A protein surface that mixes charged side chains with greasy ones poses two chemical problems at once. A binder has to shield the nonpolar parts from water, and it has to do so without burying a charge that lacks a partner. The site considered here, on a gamma carbonic anhydrase family protein, was of this kind: a helix bearing both charged residues and glycines, next to strands with hydrophobic side chains.

The target sequence was: MNAPLILPFGGKTPRIHDSAFVAPGCVIIGDVEIGPQASIWYNCILRADINHIRLGARSNIQDGSVIHVETDYGDGGHPAIIGDDVLIGHMALVHGCTLQDRAFVGMGAIVMDGCVIEGDAMLAAGAMLTPGKRMPSGQLWSGRPAKYMRDLSETDILGMQRGVKGYVHEAGLHAAALKAVAERP

The starting design, a helical minibinder of 94 residues, was: SGSDAEDIERFFDELFMLRPGLSPDEVAEIVREMLKKLSEKAQEAVVKELREFLQSEVAESLLPWKYGSEKAEEVKEKVLALLDEFEERLRRRR

A model of the two together, with the target as the first chain:
Amino acid sequence: MNAPLILPFGGKTPRIHDSAFVAPGCVIIGDVEIGPQASIWYNCILRADINHIRLGARSNIQDGSVIHVETDYGDGGHPAIIGDDVLIGHMALVHGCTLQDRAFVGMGAIVMDGCVIEGDAMLAAGAMLTPGKRMPSGQLWSGRPAKYMRDLSETDILGMQRGVKGYVHEAGLHAAALKAVAERP
Amino acid sequence: SGSDAEDIERFFDELFMLRPGLSPDEVAEIVREMLKKLSEKAQEAVVKELREFLQSEVAESLLPWKYGSEKAEEVKEKVLALLDEFEERLRRRR
């Protein structure tokens, strides 16, 4: 079955805005909120079974990515709080962290518990941001473990924002294509 | 003119919304036609900004998802060559 699995858990049902796109193969469990024009691409897993996940407006989570959380052991735990206009590249692991508005997580990157990626900051493709790290606004970090690489230029930041707009557009195209297939005799 | 900023933003909006099934030659031709519609001042700004973008880590994260890795590299090469052409043309008119 290709339809997304939307599963209540622990008395919490995922709340997905009507304008959001959720592709086939996704699994979305528990205390999840997904904002308007957000997109969750093919085969993503959002598992909010032991803490909550929040995804803001126009943000995208690309194919094969996994969002999970850390339970509260007395300090509040680490929910996954993702703001507006965030891009999360293919096959990323985003675990118990905060991604502020316009943060950019490159494909194949790992963001671990307690991390904060500030707005207009970029974690490079394949990088690993180890627990508790904070990436300041306007910085590019790379490597495993991730470290400061350089400041992002105005051109870089505009490109990140345009990439997000592109995904909002592409989600509309994919939604239409999927509807057309479903309506074929 | 006072609309150059709007034309530049429209250029990039259209560029980022191109469908992914276009061949590298088709992308380059579309970008050429889009550039030709701009004033010389707007062309100069776009050439500078687009060159910087195409050589950035941001583009490395975005272009492969749109075109595939081999196609993305060919698109980049063709568009950069096009930007060289426009930059040379603009330089000769100064």
């Amino acid at each position: 079955m290709n339809a997304p699995l939307i599963l209540p858990f622990g008395g919490k049902t995922p709340r997905i805005h009507d304008s959001a796109f959720v592709a086939p193969g996704c699994v979305i469990i528990g205390d999840v909120e997904i904002g308007p024009q957000a997109s969750i691409w093919y085969n993503c897993i959002l598992r909010a079974d032991i803490n909550h996940i929040r995804l803001g407006a126009r943000s995208n989570i690309q194919d094969g990515s996994v969002i999970h959380v850390e339970t509260d052991y007395g300090d509040g735990g680490h929910p996954a709080i993702i703001g507006d206009d965030v891009l999360i590249g293919h096959m990323a692991l985003v675990h118990g962290c905060t991604l502020q508005d316009r943060a950019f997580v490159g494909m194949g990157a790992i963001v671990m518990d307690g991390c904060v990626i500030e707005g207009d900051a970029m974690l490079a493709a394949g990088a690993m941001l180890t627990p508790g790290k904070r990436m300041p606004s306007g910085q590019l970090w790379s490597g495993r473990p991730a470290k400061y690489m350089r400041d992002l230029s105005e051109t870089d930041i505009l490109g990140m924002q345009r990439g997000v707009k592109g995904y909002v557009h592409e989600a509309g195209l994919h939604a239409a294509a999927l509807k057309a297939v479903a309506e074929r005799p | 003119s006072g609309s150059d900023a709007e034309d530049i933003e429209r250029f990039f909006d259209e560029l980022f919304m191109l469908r992914p099934g276009l061949s590298p030659d088709e992308v380059a031709e579309i970008v050429r036609e889009m550039l030709k519609k701009l004033s010389e001042k707007a062309q100069e700004a776009v050439v500078k900004e687009l060159r910087e973008f195409l050589q950035s880590e941001v583009a490395e994260s975005l272009l492969p998802w749109k075109y595939g890795s081999e196609k993305a590299e060919e698109v980049k090469e063709k568009v950069l060559a096009l930007l060289d052409e426009f930059e040379e043309r603009l330089r000769r008119r100064r």

All structures and binding outcomes described here were computed, and none was measured in an experiment. In the starting model, the binder's helices 1 and 3 lay against the target helix around Gly159 and Arg162, while its helix 4 reached across to target Phe104 and Leu140. Each variant was built on the best design so far, called the baseline, and compared with it. Changes always refer to the binder.

The first variant combined p.Phe16Tyr and p.Met17Arg in helix 1, where Phe16 had packed against target Arg162 and Gly163, and Met17 against target His169. Predicted affinity fell sharply, and no reliable bound structure emerged. Both changes added polarity to nonpolar contacts, and the arginine brought positive charge toward an already basic stretch of the target, so either could have been responsible.

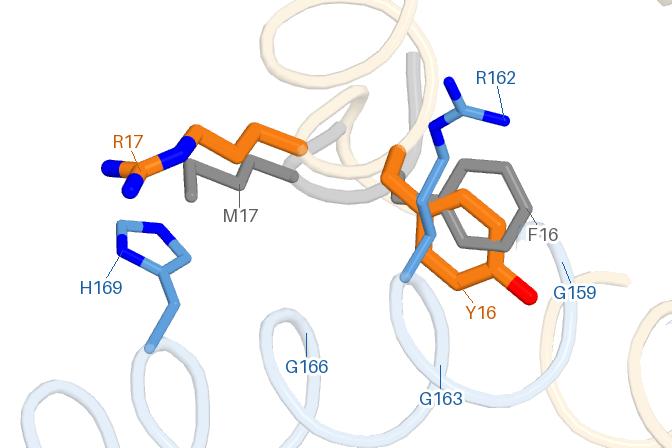
The changes p.Phe16Tyr and p.Met17Arg near target Arg162, Gly163 and His169, with old side chains in gray, new ones in orange and target residues in blue. Throughout, dashed lines are the polar contacts of just the one model drawn; the text counts only contacts that most of the models share.

Next, p.Met17Gln was paired with p.Glu52Phe. Met17 had rested on target His169, and Glu52, in helix 3, had hydrogen-bonded to target Ser153 and Thr155. Predicted binding was much weaker, with the binder's placement uncertain. A phenyl ring cannot accept those hydrogen bonds, which offered one explanation, although the more polar glutamine may also have mattered.

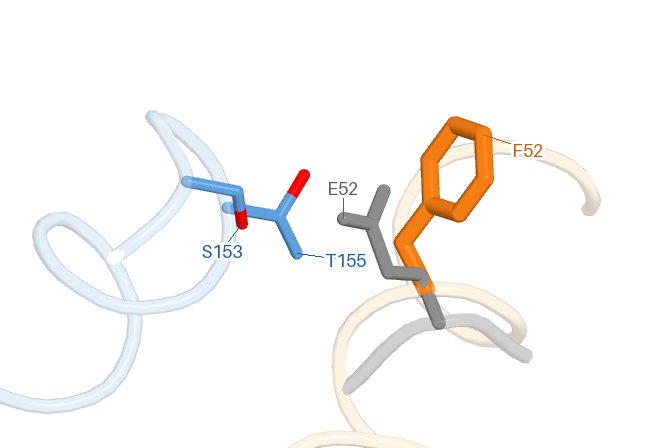
The change p.Glu52Phe beside target Ser153 and Thr155.

Two changes in helix 4 followed, p.Glu60Asp and p.Trp65Gly. Glu60 had no lasting contact with the target, whereas Trp65 had packed against target His90 and Tyr167. Predicted affinity rose, and this variant became the baseline. Asp60 also stayed clear of the target, Gly65 only grazed His90, and binder Glu57 gained a contact with target Met149. Removing the bulky indole may have let the helix settle better, but the effects of the two changes were not separated.

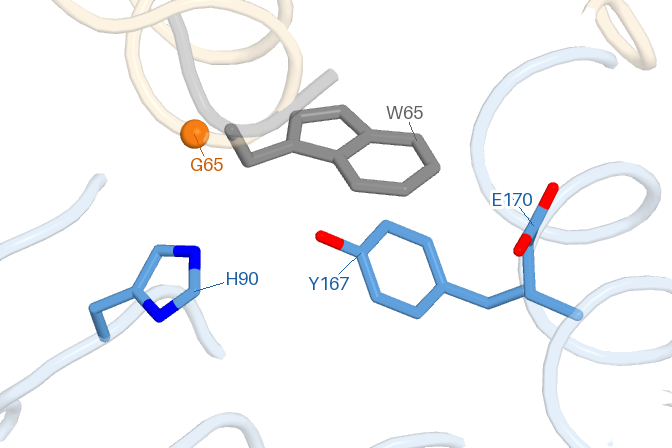
The change p.Trp65Gly near target His90, Tyr167 and Glu170.

On this new baseline came p.Phe12His, p.Pro20His and p.Gly65Pro. Phe12 had packed on target Arg162, while Pro20, in a loop, and Gly65 had merely brushed target Glu170 and His90, respectively. The variant scored far below the baseline and had no dependable pose. Proline lacks the backbone NH needed within a helix and could have distorted helix 4, and histidine offered Arg162 a smaller, more polar ring.

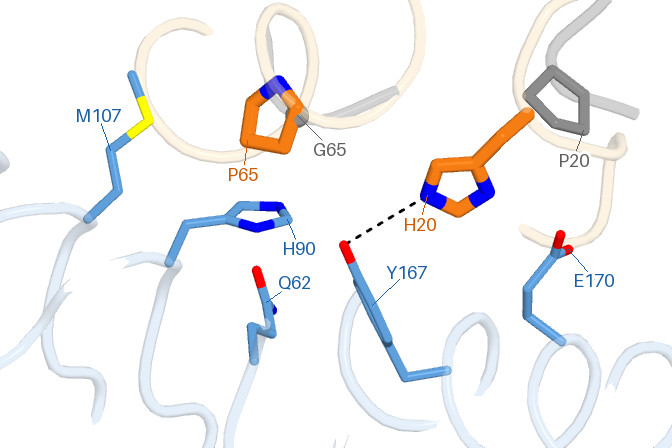
The changes p.Gly65Pro and p.Pro20His, with target His90, Met107, Tyr167 and Glu170.

Another variant altered helix 4 with p.Glu57Ala, p.Val58Ala and p.Leu62Glu. Glu57 had formed a salt bridge with target Arg150 and touched Leu140 and Met149. Val58 had nestled among target Met122, Asp156, Gly159 and Met160, and Leu62 had lain against target Phe104 and Gly163. Predicted affinity was far lower, and the model could not place the binder with confidence. Trimming two side chains while charging a third probably left this largely nonpolar patch poorly covered.

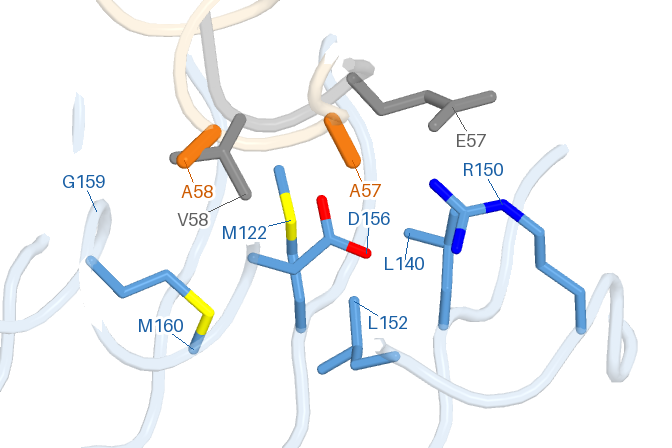
The changes p.Glu57Ala and p.Val58Ala among target Met122, Leu140, Arg150 and Met160.

The changes p.Glu52Pro, p.Phe53Ile and p.Gly65Ala were then made together. Glu52 had supplied the hydrogen bonds to target Ser153 and Thr155, Phe53 had covered target Gly159, and Gly65 had lain just within reach of target His90. Predicted binding weakened greatly, leaving no trustworthy complex. Proline removed the carboxylate and may have strained helix 3. A glycine in a target helix also exposes flat backbone, which a ring would be expected to cover better than branched isoleucine.

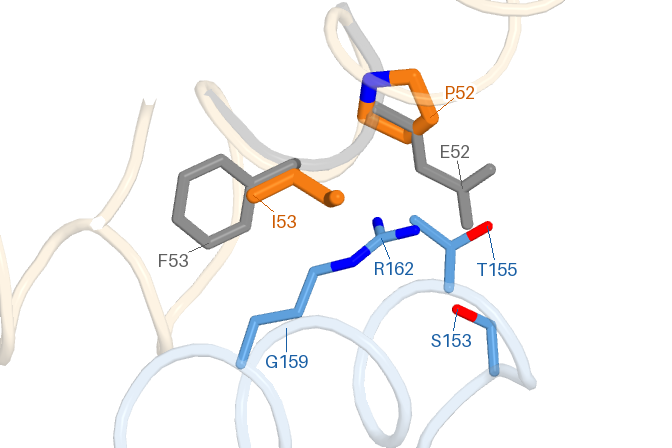
The changes p.Glu52Pro and p.Phe53Ile facing target Ser153, Thr155 and Gly159.

A chemically conservative pair, p.Phe16Trp and p.Lys66Arg, replaced the ring against target Arg162 and Gly163 and a lysine that now only skimmed target Glu170. Predicted affinity fell steeply. Trp16 still packed on the same two residues, and Arg66 had the same marginal contact with Glu170, so the contacts did not explain the loss.

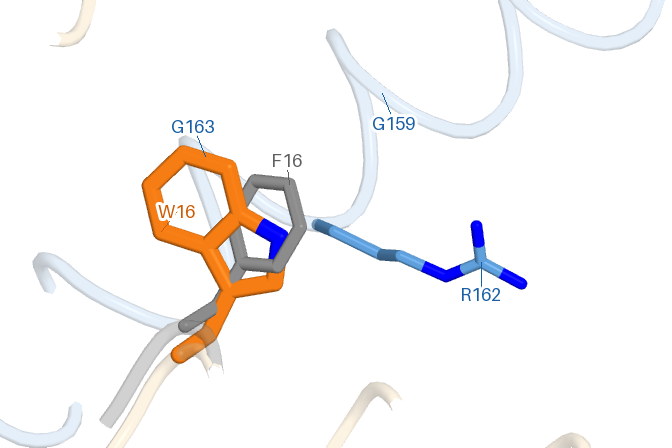
The change p.Phe16Trp against target Gly159, Arg162 and Gly163.

In helix 3, p.Glu49Ser was combined with p.Phe53His. Glu49 had been a salt-bridge partner of target Arg162, and Phe53 had sat over target Gly159. This variant scored well below the baseline, a large loss, and its binding mode was unresolved. Serine could not replace the negative charge, and histidine was presumably more costly to bury against the glycine.

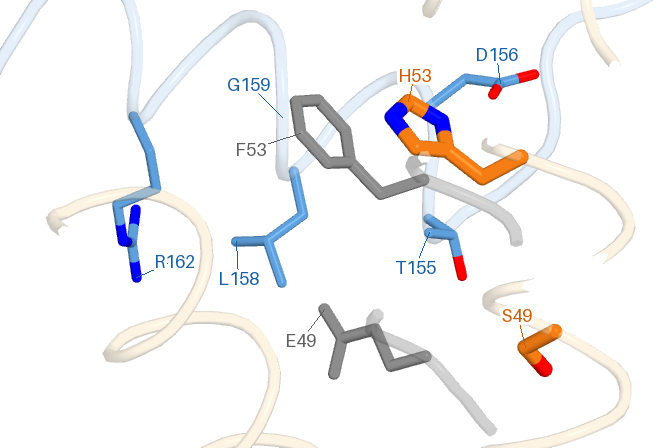
The changes p.Phe53His and p.Glu49Ser near target Gly159 and Arg162.

The next variant carried p.Phe16Arg, p.Ser61Glu and p.Phe86Tyr. Phe16 had contacted target Arg162 and Gly163, Ser61 had packed on target Phe104, and Phe86, in helix 5, had no steady contact with the target. Predicted binding was far weaker, with no convincing pose. An arginine facing Arg162 would be expected to repel it, and the long glutamate may not have fitted beside Phe104.

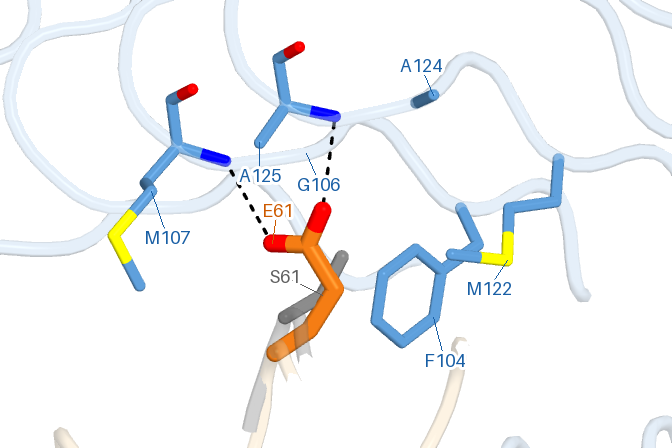
The change p.Ser61Glu near target Phe104, Gly106 and Met107.

With p.Glu52Ile and p.Glu57Leu, two acids became hydrocarbons. The first had hydrogen-bonded to target Ser153 and Thr155, and the second had paired with target Arg150 while touching Leu140 and Met149. Predicted affinity dropped heavily, and the binder's position was left in doubt. Added hydrophobic surface apparently did not make up for the lost polar interactions, though the cost could not be assigned to either position.

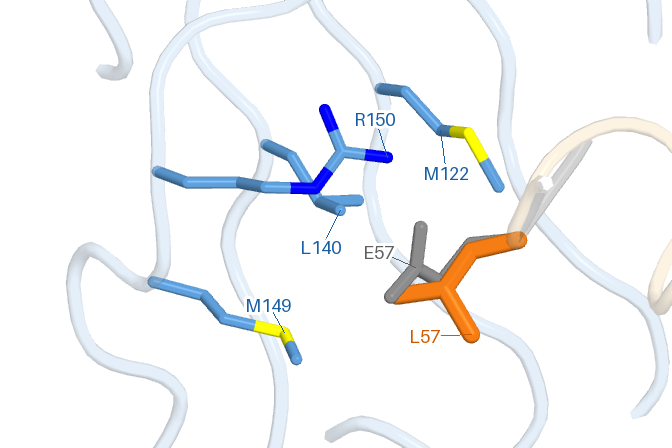
The change p.Glu57Leu beside target Leu140, Met149 and Arg150.

Then p.Glu49Leu and p.Leu62Phe replaced a salt-bridge partner of target Arg162 and the leucine lying against target Phe104 and Gly163. The result scored far below the baseline and gave no reliable complex. Leucine, like serine before it, could not balance the arginine's charge, and a rigid ring may have been too large for the space at position 62.

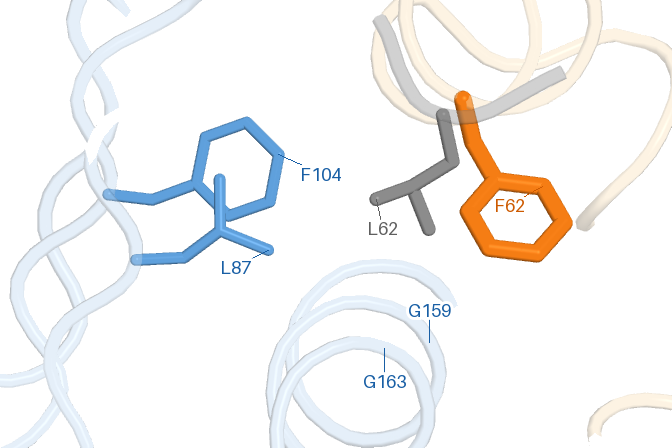
The change p.Leu62Phe, overlaid on the baseline's pose, with target Leu87, Phe104 and Gly163.

Three aliphatic residues came in with p.Asp13Ile, p.Met17Leu and p.Val58Leu. Asp13 had formed a salt bridge with target Lys165, Met17 had touched target His169, and Val58 had filled the space by target Met122 and Met160. Predicted affinity was much lower, and no pose could be trusted. Losing the salt bridge was a plausible cause, as was a mismatch of shape at either leucine.

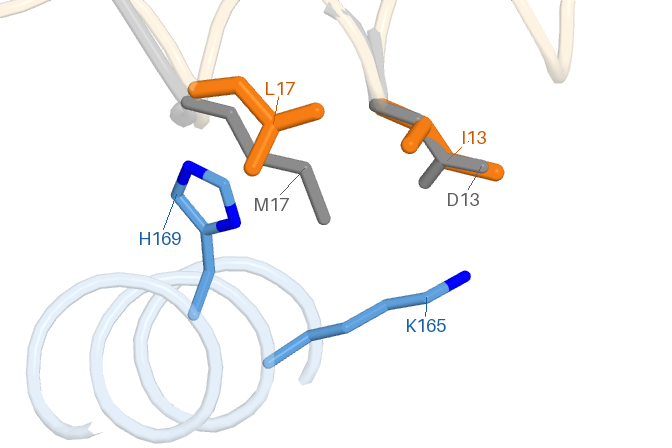
The changes p.Met17Leu and p.Asp13Ile, overlaid on the baseline's pose, with target Lys165 and His169.

The pair p.Phe12Glu and p.Val58Met altered the ring on target Arg162 and the valine amid target Met122, Asp156, Gly159 and Met160. Predicted binding became much weaker, and the docking was uncertain. Glutamate might have seemed a good match for arginine, but binder Glu9 and Glu49 already paired with it, so another acid may have added little while removing packing. Methionine may also have overfilled the valine's space.

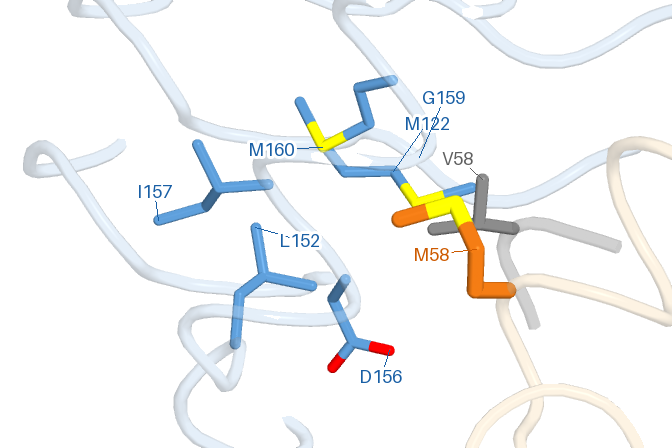
The change p.Val58Met among target Met122, Asp156, Gly159 and Met160.

In another variant, p.Phe12Met accompanied p.Leu18Phe. Phe12 had leaned on target Arg162, and Leu18, in a loop, had scarcely reached target Glu170. Predicted affinity fell, though less drastically than in the earlier losses. Met12 still packed on Arg162, and Phe18 remained peripheral. Binder Asp13 gained a salt bridge to Arg162 as Glu9 lost its own. Methionine may have preserved some packing while lacking the ring's attraction to the arginine's cation.

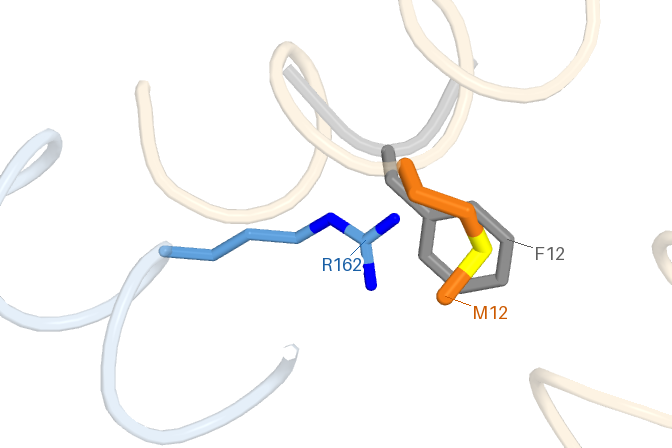
The change p.Phe12Met against target Arg162.

Next came p.Asp7Asn, p.Ser61Asp and p.Gly65Trp. Asp7 had made no steady target contact, Ser61 had touched target Phe104, and Gly65 had grazed target His90. Predicted affinity was far below that of the baseline. Asp61 nevertheless packed on target Phe104, Gly106 and Met107 and hydrogen-bonded to the Met107 backbone. Asn7 stayed off the target, Trp65 packed on His90, and binder Glu57 lost its contact with target Met149. That contact had appeared when the tryptophan was removed, hinting that the returning bulk shifted helix 4 unfavorably.

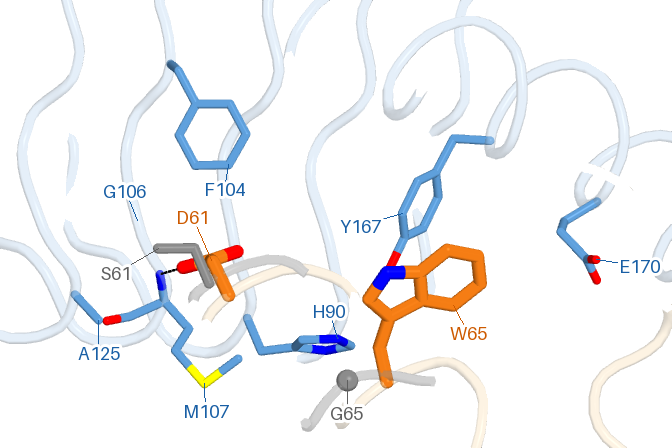
The changes p.Ser61Asp and p.Gly65Trp near target His90, Phe104, Gly106 and Met107.

Smaller side chains were introduced by p.Phe16Leu, p.Phe53Ala and p.Ser61Gly. The two rings had covered target Arg162, Gly163 and Gly159, and the serine had met target Phe104. Predicted binding was much weaker, without a well-defined pose. Target glycines have no side chains to fill a gap, so shrinking their partners probably left the surfaces poorly matched.

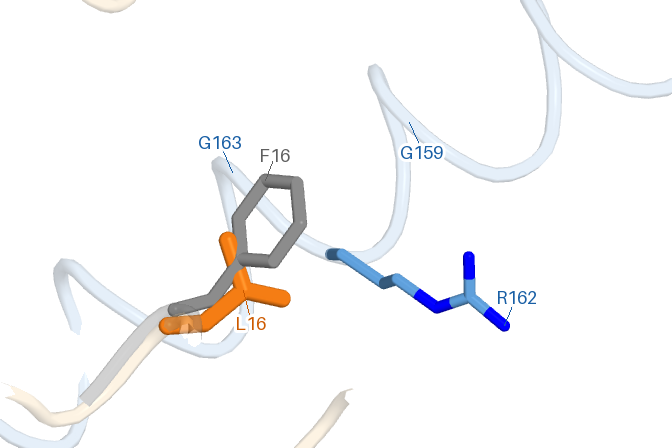
The change p.Phe16Leu opposite target Gly159, Arg162 and Gly163.

A further variant joined p.Phe53Tyr, p.Glu57Pro and p.Ser61Asp. Phe53 had packed on target Gly159, Glu57 had contacted target Leu140 and Met149 and paired with Arg150, and Ser61 had touched target Phe104. Predicted affinity rose, and all three changes entered the baseline. Tyr53 kept a ring over Gly159, and Pro57 packed on Leu140 and Arg150 without the salt bridge. Asp61 again reached Phe104, Gly106 and Met107, with a hydrogen bond to the Met107 backbone, while binder Leu62 lost contact with target Gly163.

Position 57 began helix 4, where proline is usually well tolerated and may have stiffened the backbone. The aspartate's hydrogen bond may have helped too, but it had also formed in a much poorer variant, so no single change could be credited.

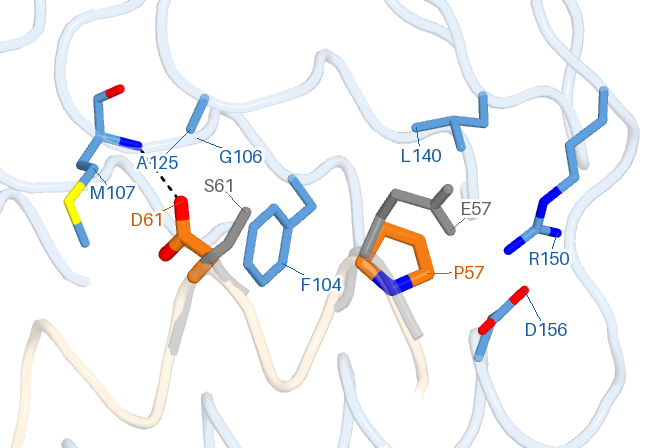
The changes p.Ser61Asp and p.Glu57Pro with target Phe104, Gly106, Met107, Leu140 and Arg150.

On that baseline, p.Ser56Gln was combined with p.Gly65His. Ser56, in the loop before helix 4, had lightly touched target Asp156, and Gly65 had brushed target His90 and Met107. The variant scored far below the baseline, and its placement was unreliable. Both changes added bulk where the partners only just met, so crowding was a possible cause.

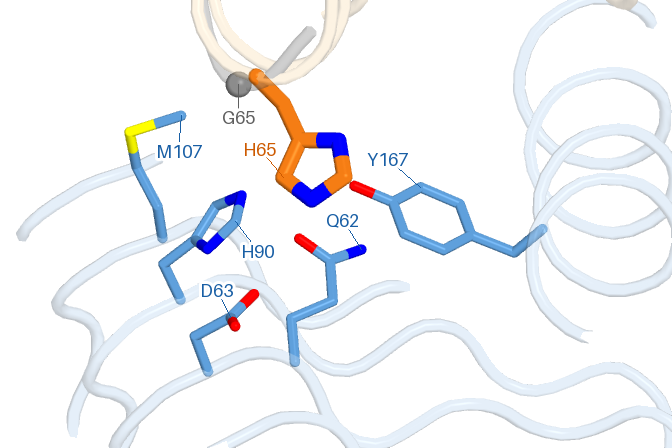
The change p.Gly65His, overlaid on the baseline's pose, near target His90, Met107 and Tyr167.

The best design overall thus carried p.Phe53Tyr, p.Glu57Pro, p.Glu60Asp, p.Ser61Asp and p.Trp65Gly. Its predicted binding was far stronger than that of the starting design, and its interface was modelled with confidence.

Its sequence was: SGSDAEDIERFFDELFMLRPGLSPDEVAEIVREMLKKLSEKAQEAVVKELREYLQSPVADDLLPGKYGSEKAEEVKEKVLALLDEFEERLRRRR

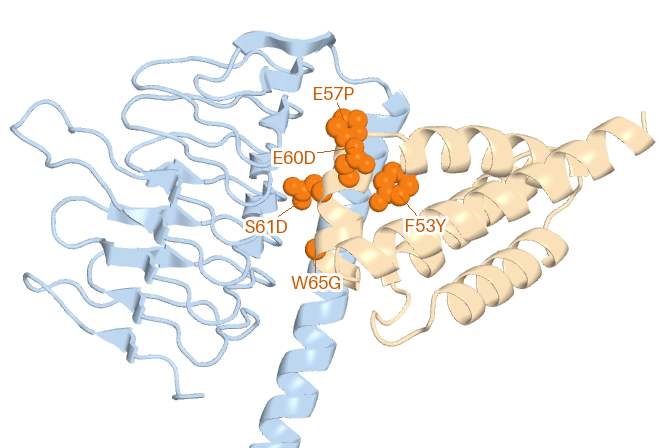
The final complex, with the target in pale blue, the binder in pale orange and side chains that differ from the start as orange spheres.

Because every variant held several changes, the predictions supported a pattern more firmly than any single rule. Along the target helix, they favored rings surrounded by acids. Binder Phe12 and Phe16 packed on target Arg162, with Phe16 and Tyr53 covering Gly163 and Gly159, and Met17 resting on His169. Binder Glu9 and Glu49 paired with Arg162, Asp13 paired with Lys165, and Glu52 hydrogen-bonded to Ser153 and Thr155.

Toward the target's strands, the predictions favored compact side chains on helix 4: Pro57 against Leu140 and Arg150, Val58 between Met122 and Met160, Leu62 on Phe104, and Asp61 reaching the Met107 backbone. Both improvements in predicted affinity had glycine at position 65, and every variant that enlarged it fared worse. The predictions argued against positive charge facing the basic part of the target helix, removal of the acids at 13, 49 and 52, nonaromatic residues at 12 and 53, replacement of Phe16, Met17, Val58 or Leu62 by any of the residues tried, and added bulk near target His90.